Interviewer: The target is translation initiation factor IF-3 from Planctomycetota.

Target sequence: MSAIAKSLRVNEQIRVSPVRVIDQHQRQLGVLPVVEAQRLAREAGLDLVEVSPTENPPVCRIMDYGKYKYEKKKRQRAASHGHVIVLKEIRLRPKTDAHDRETKLGRAREFLAQGHKVQFTMLFRGRERAHRDRALAIFREILDQLGEGVKVERPPTMEGRRMSMIVSPVKVAGKKKEETATEGEKAAPAEVE

Starting minibinder: DDELWASVSYDEMDAFVDRYDERYGEEFQRRLARAGGGEKNRVFDRYMRNRERALERYIRRNR

Predicted starting complex, target first:
Amino acid sequence: MSAIAKSLRVNEQIRVSPVRVIDQHQRQLGVLPVVEAQRLAREAGLDLVEVSPTENPPVCRIMDYGKYKYEKKKRQRAASHGHVIVLKEIRLRPKTDAHDRETKLGRAREFLAQGHKVQFTMLFRGRERAHRDRALAIFREILDQLGEGVKVERPPTMEGRRMSMIVSPVKVAGKKKEETATEGEKAAPAEVE
Amino acid sequence: DDELWASVSYDEMDAFVDRYDERYGEEFQRRLARAGGGEKNRVFDRYMRNRERALERYIRRNR
């Protein structure tokens, strides 16, 4: 079963009658025939949205559905970005194929570009010695592929059945070459570059 | 031990980890965000250890 569709039924998509209606001012209008509810929403220049289809009768609200979807999507993005997360996890397997590894490196590079540290984690399911040497080789290859833009904050370390490594981005502040001219004169803020 | 952990596939382990993170990850992210710089690694390591222990219990229960 796919996730329940994020789209709600609106306007003529609502095929049940009657429905309980809450208007655009949060007032309960009671139970109305669906055609009447649709007319009220149309007259208000809004949408009739079936917000609780499993109720009996189903509950509908009169609102701007486009705005609702936009604000919901915006709120979901803000929730994802509202937390300052400075350490992200990328999970690996001892037998990761090249394509899967490239995908995870791409994600790691995105985190690093955002200023986050990245922990690569490999959890072993079998005898740890056989997987340890392969894991170390994989971590070293990852470091080679990430290149000069990262530094190793914590080298590959085994704890129990987990090997992990933490890398951090190399700071790029101070790339503004000629801004030191302020020292030479009366440092008028020459932030124009 | 080795035999217990060998009884589970990586796909099943990843599925468990995904469910665990879905259930507990939001609180973990809030704690991680509030933690000072020196504390962040400790908060992260504790979460990883707790998740690993939970996975081990899951494997034992489903043998």

Designer: All structures and outcomes here are computed predictions, plausible but unconfirmed by measurement.

Interviewer: Is Glu26Asp expected to increase the binder's affinity?

Designer: Yes, an increase is expected, and this mutant becomes the current lead. Neither side chain at this helix 2 position touches the target steadily, so the effect seems indirect. The pose shifts: binder Phe28 packs on target Leu87, while binder Gln29 rests on target Val86 and hydrogen-bonds to the Leu87 backbone. Those gains may outweigh binder Phe44 and Met48 leaving target Glu89.

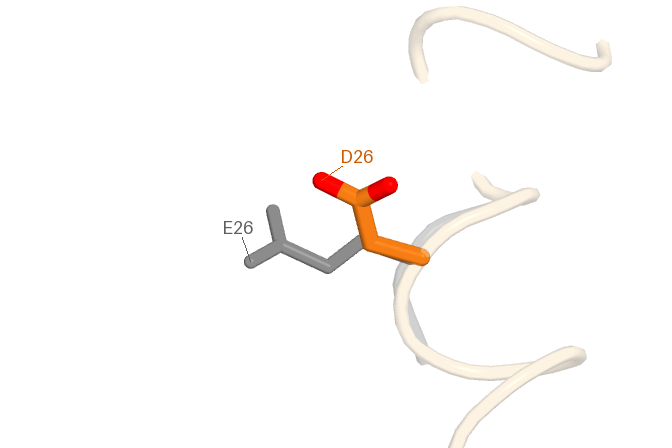
Glu26Asp, with the old side chain gray and the new one orange; target residues, blue in these close-ups, are too distant to appear. The close-ups each come from a single predicted structure, whose polar contacts are dashed; only those that persist from model to model count as bonds in the text.

Interviewer: Can the Tyr10Lys mutant out-bind the current lead?

Designer: No, it is predicted to fall far short. Tyr10, in helix 2, lies against target Arg93, Pro94 and Arg125 and hydrogen-bonds to the backbone of target Leu123. With lysine, no reliable pose emerges. Trading a flat ring for a positive charge among arginines is a plausible cause.

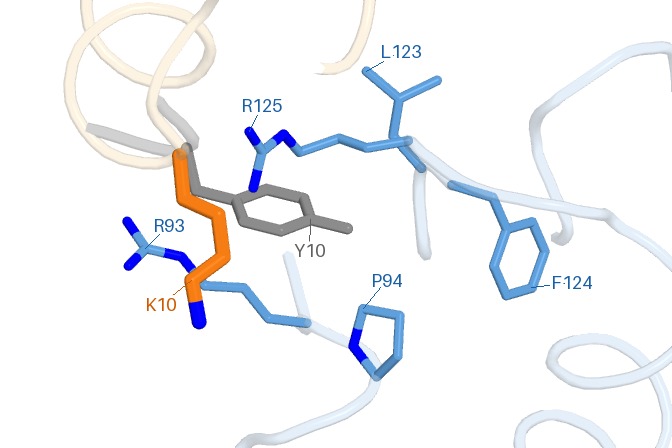
Tyr10Lys laid onto the lead's pose, with target Arg93, Pro94, Leu123, Phe124 and Arg125.

Interviewer: How would you tag Ala6Ile with Glu52Ile: better, worse or a tie?

Designer: Far worse, by prediction. In helix 1, Ala6's backbone hydrogen bond to target Arg125 gives way to isoleucine packing on target Gly126. In helix 3, Glu52's salt bridge with target Arg162 gives way to packing on target Leu123. Binder Asn41 also loses its hydrogen bond to target Arg154. The new packing apparently cannot replace the polar contacts, though I can't divide the blame between the mutations.

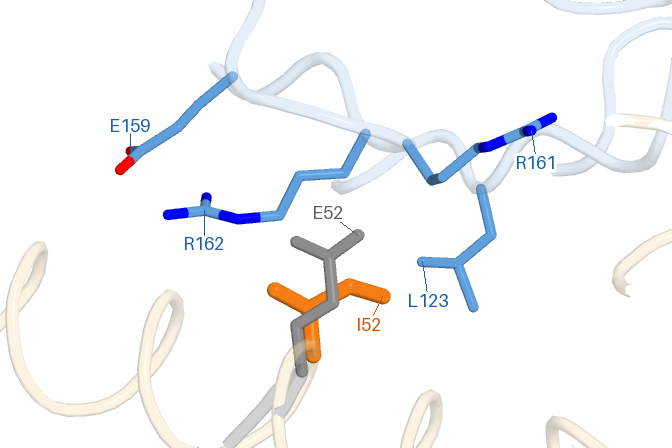
Glu52Ile, with target Leu123, Glu159, Arg161 and Arg162.

Interviewer: How does binding shift, if at all, with Glu52Ser?

Designer: Modelled binding shifts sharply downward. Short, neutral serine only grazes target Arg162, where glutamate forms a salt bridge. The pose also moves, pulling binder Phe28 and Gln29 off target Val86 and Leu87. This suggests that the charge pair helps seat the whole binder.

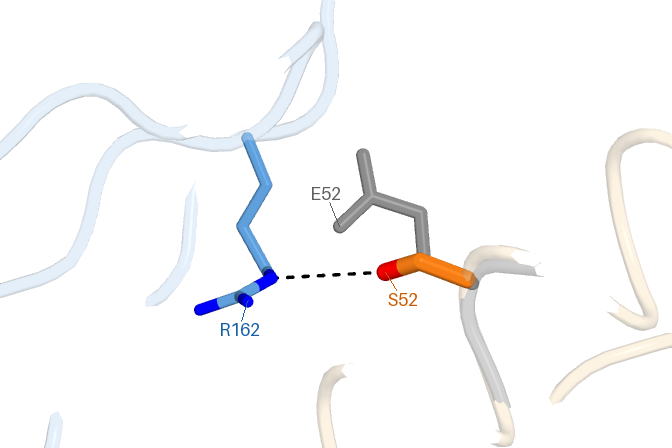
Glu52Ser beside target Arg162.

Interviewer: Pick the word for Tyr10Leu's binding: stronger or weaker?

Designer: Much weaker, as computed. Leucine still packs on target Arg93 and Arg125, but gives up target Pro94 and the backbone hydrogen bond. Binder Asp21 also loses a salt bridge with target Arg91. Hydrophobicity alone seems insufficient here, perhaps because a ring lies better against proline and arginine.

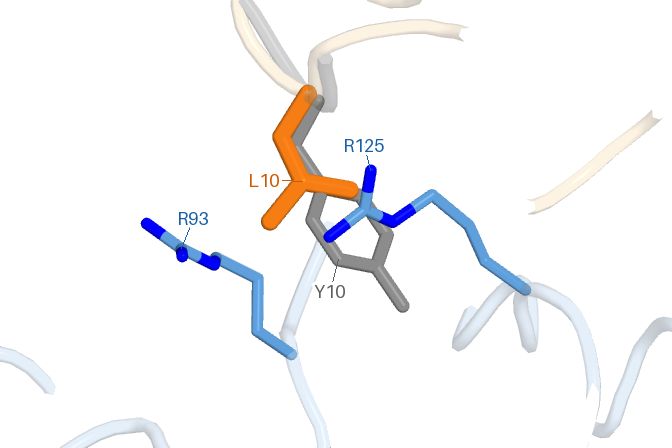
Tyr10Leu, with target Arg93 and Arg125.

Interviewer: Do Asp14Pro and Phe28His together leave affinity intact?

Designer: No, predicted affinity drops steeply, and the model cannot place the binder with confidence. Both sit in helix 2, where Asp14 forms salt bridges with target Arg91 and Arg93, and Phe28 packs on target Leu87. Proline removes the charge and tends to break helices, while histidine is a more polar partner for leucine. Either could be responsible.

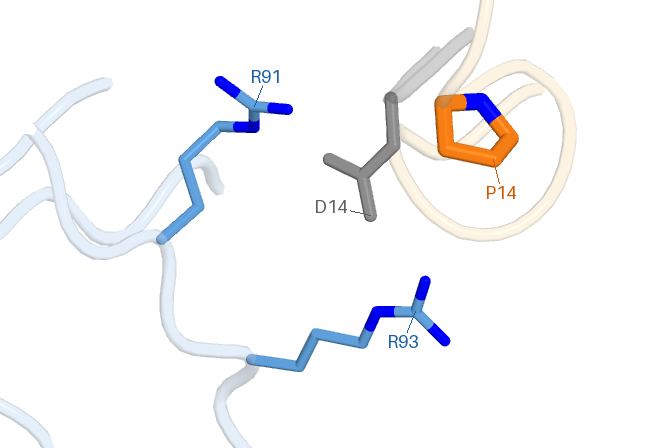
Asp14Pro laid onto the lead's pose, with target Arg91 and Arg93.

Interviewer: Should we expect Glu52Pro to raise affinity?

Designer: No, a large decrease is expected. The salt bridge with target Arg162 disappears, proline finds no lasting contact, and the pose shifts. Proline may distort helix 3, but the feature it shares with serine and isoleucine here is the missing negative charge.

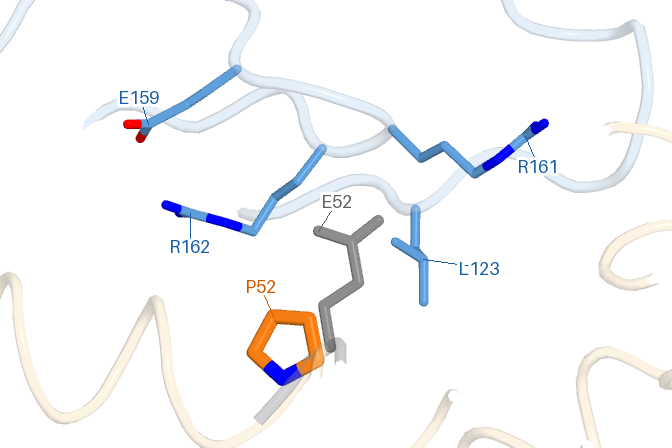
Glu52Pro, with target Leu123, Glu159, Arg161 and Arg162.

Interviewer: Can Asp1Glu outdo the current lead?

Designer: No, it falls well short in the prediction. At the binder's N-terminus, aspartate only brushes target Arg161, whereas the mutant makes a backbone hydrogen bond to it. That local change doesn't explain the drop. The likelier cause is a shifted pose, which takes binder Phe28 and Gln29 away from target Val86 and Leu87.

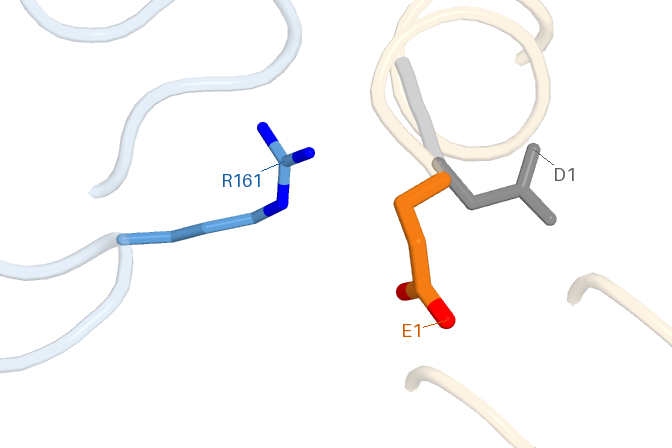
Asp1Glu beside target Arg161.

Interviewer: Is Leu55Ala better, worse or a tie?

Designer: A predicted tie, so the lead stays. Leu55, in helix 3, hardly reaches target Leu123, and alanine has no stable contact. As the pose adjusts, binder Tyr10 picks up target Leu123 and binder Met13 leaves target Arg125. The leucine seems to contribute little.

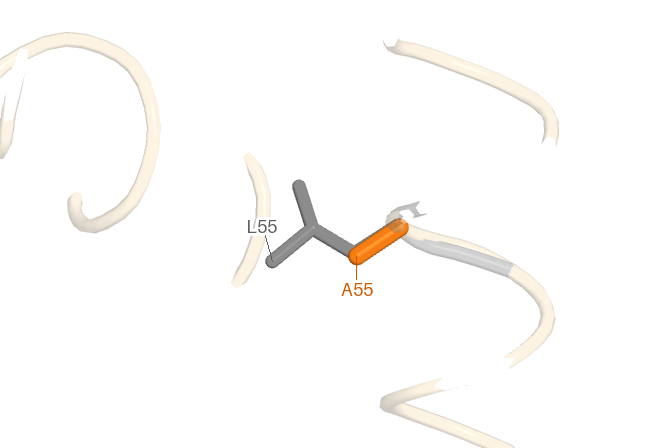
Leu55Ala, with no target residue near enough to draw.

Interviewer: Which way, if any, does binding move with Phe44Tyr plus Glu52Asp?

Designer: Upward, by prediction, and both mutations carry forward in the new lead. In helix 3, Tyr44 keeps phenylalanine's packing on target Leu87, Gln119, Arg154 and Ile166, and adds hydrogen bonds to target Gln119 and Ser164. A ring with a hydroxyl suits that partly polar surface. Asp52 keeps the salt bridge with target Arg162 and now packs against it too. Elsewhere, binder Asp2 gains packing on target Gly126 and binder Arg49 on target Glu159, while Tyr10 loses its bond to the target Leu123 backbone. Neither mutation can claim the gain alone.

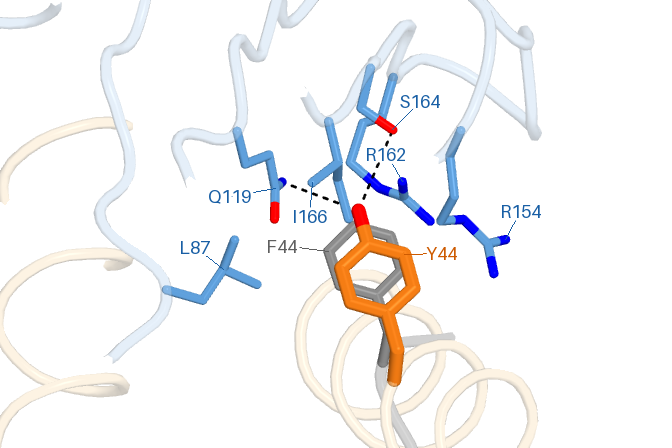
Phe44Tyr, with target Leu87, Gln119, Arg154, Arg162, Ser164 and Ile166.

Interviewer: Does Asp1Gln with Tyr44Leu bind more strongly or more weakly?

Designer: Neither; modelled binding is about equal, and the lead stands. Gln1, like aspartate, just skims target Arg161. Leu44 keeps only target Leu87, dropping tyrosine's other packing and its hydrogen bonds. Meanwhile binder Gln29 and Leu32 find new contacts around target Ile85 and Val86, which may compensate. Tyrosine's hydrogen bonds therefore look dispensable, at least in this pairing.

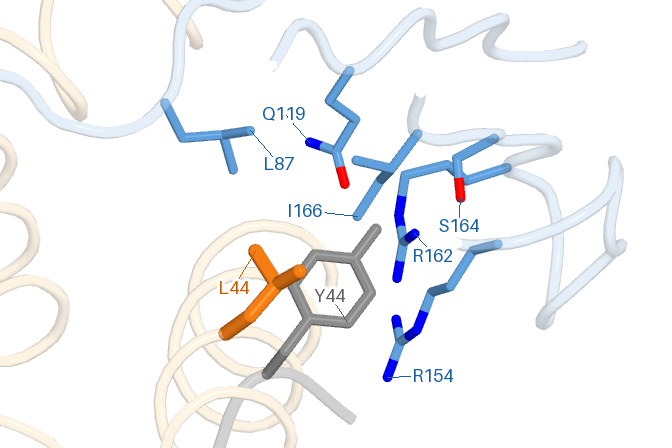
Tyr44Leu, with target Leu87, Gln119, Arg154, Arg162, Ser164 and Ile166.

Interviewer: Does Asp18Tyr leave affinity intact?

Designer: Yes, computed affinity holds, so the lead is unchanged. Asp18, in helix 2, forms a salt bridge with target Arg91; tyrosine makes no persistent contact, and the pose shifts. That bridge may be expendable because binder Asp14 also pairs with Arg91 in the lead.

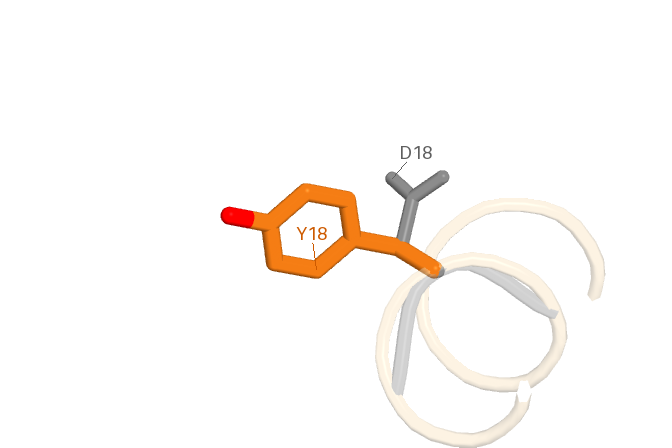
Asp18Tyr, with no target residue close enough to show.

Interviewer: Are Leu32Tyr and Met48Tyr together expected to increase affinity?

Designer: No, little change is expected, and neither is kept. In helix 2, Tyr32 preserves leucine's packing on target Leu87 and adds a hydrogen bond to target Glu153. In helix 3, Tyr48 rests on target Gln119, where methionine rests on target Arg162. Binder Lys40 also comes near the like-charged target Lys117. The gains and costs may cancel.

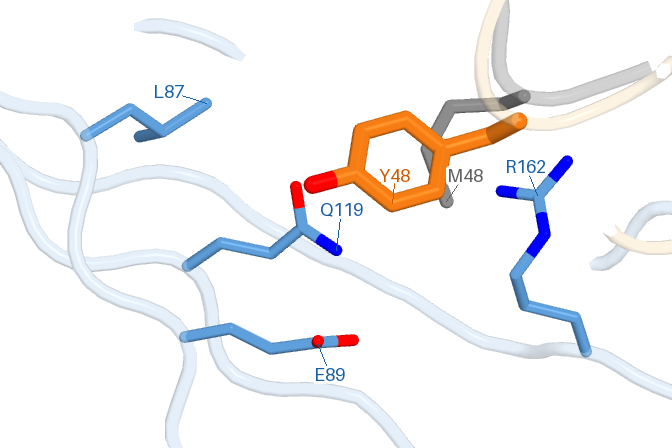
Met48Tyr, with target Leu87, Glu89, Gln119 and Arg162.

Interviewer: Can Asp2Glu with Asp14Asn out-bind the current lead?

Designer: No, the prediction is a tie, so the lead remains. Asp2, in helix 1, packs on target Gly126 and Arg127 and forms salt bridges with target Arg127 and Arg161; glutamate keeps only the Arg127 packing. Asn14 loses the bridges to target Arg91 and Arg93, making only glancing contact with Arg91 and Leu123. The contacts don't explain why this costs so little, though nearby binder Asp11 and Asp18 may cover for Asp14. It does suggest that lost charge alone doesn't account for the Asp14Pro and Phe28His result.

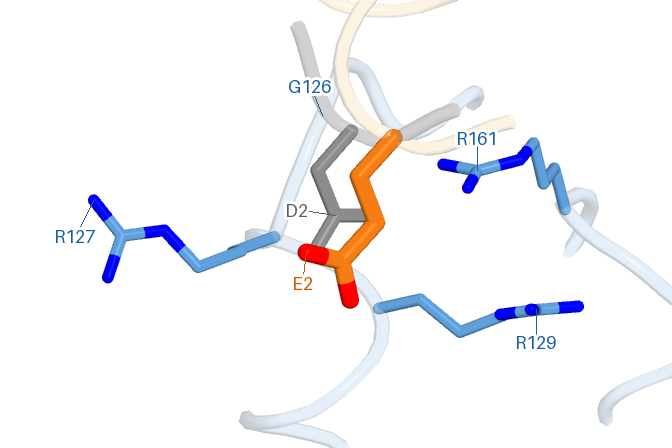
Asp2Glu, with target Gly126, Arg127, Arg129 and Arg161.

Interviewer: Which tag fits Leu32Gln: better, worse or tie?

Designer: Worse, and by a wide predicted margin. Glutamine still packs on target Leu87 and even hydrogen-bonds to its backbone, but binder Phe28 and Gln29 lose their hold on target Val86 and Leu87. Since tyrosine is tolerated in its double mutant, I infer that this position needs a substantial nonpolar surface to keep the cluster together.

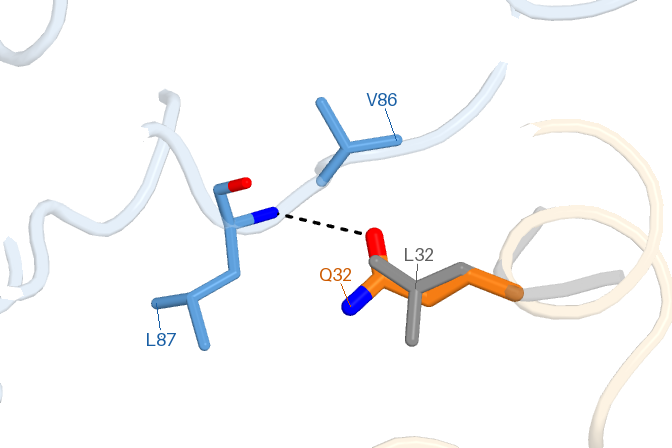
Leu32Gln, with target Val86 and Leu87.

Interviewer: How does binding shift, if at all, with Tyr10Phe and Val17Ile?

Designer: It isn't predicted to shift appreciably, so the lead stays. Phe10 keeps the packing on target Arg93, Pro94 and Arg125, and rests against target Glu128, to which tyrosine hydrogen-bonds in this lead. Further along helix 2, Ile17 packs on target Arg91 as valine does. Set beside lysine and leucine, this suggests that position 10 needs the ring more than the hydroxyl.

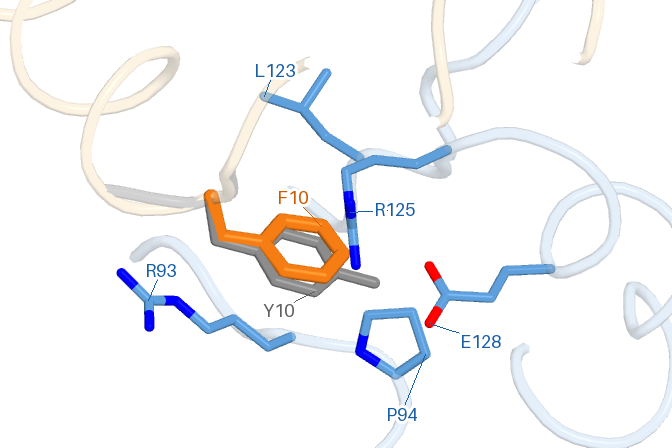
Tyr10Phe, with target Arg93, Pro94, Leu123, Arg125 and Glu128.

Interviewer: Which design is best overall?

Designer: The one carrying Glu26Asp, Phe44Tyr and Glu52Asp. It is predicted to bind far better than the starting design, with a confidently modelled interface.

Final sequence: DDELWASVSYDEMDAFVDRYDERYGDEFQRRLARAGGGEKNRVYDRYMRNRDRALERYIRRNR

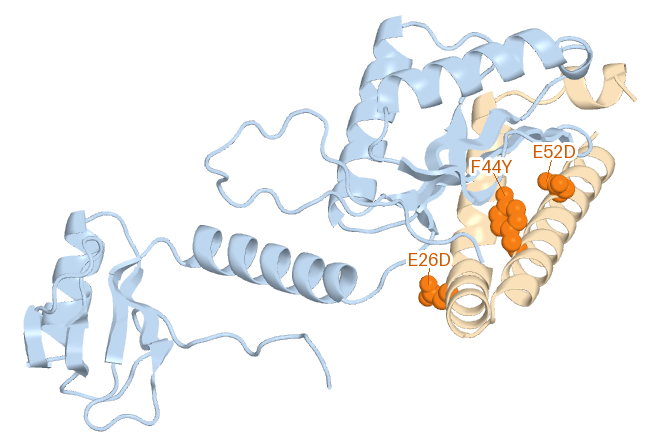
The final complex, with the target pale blue, the binder pale orange and the side chains that differ from the start as orange spheres.

Interviewer: What does this target want from a binder?

Designer: The predictions favor an aromatic ring at binder position 10, against target Arg93, Pro94 and Arg125, and an acidic side chain at 52, paired with target Arg162. They also favor a hydrophobic cluster around target Leu87, built from binder Phe28, Leu32 and Tyr44, with Gln29 bonding to the target backbone. Position 44 accepts leucine in one pairing, and Asp26 seems to help indirectly, through the pose.

The binder's acids at 2, 14 and 18 complement this arginine-rich surface, but their salt bridges appear replaceable, as does Leu55. The predictions argue against lysine or leucine at 10, a neutral residue at 52, glutamine at 32, glutamate at 1 and probably proline within the helices. A new hydrogen bond is not expected to pay off if it comes with losing the grip on target Val86 and Leu87.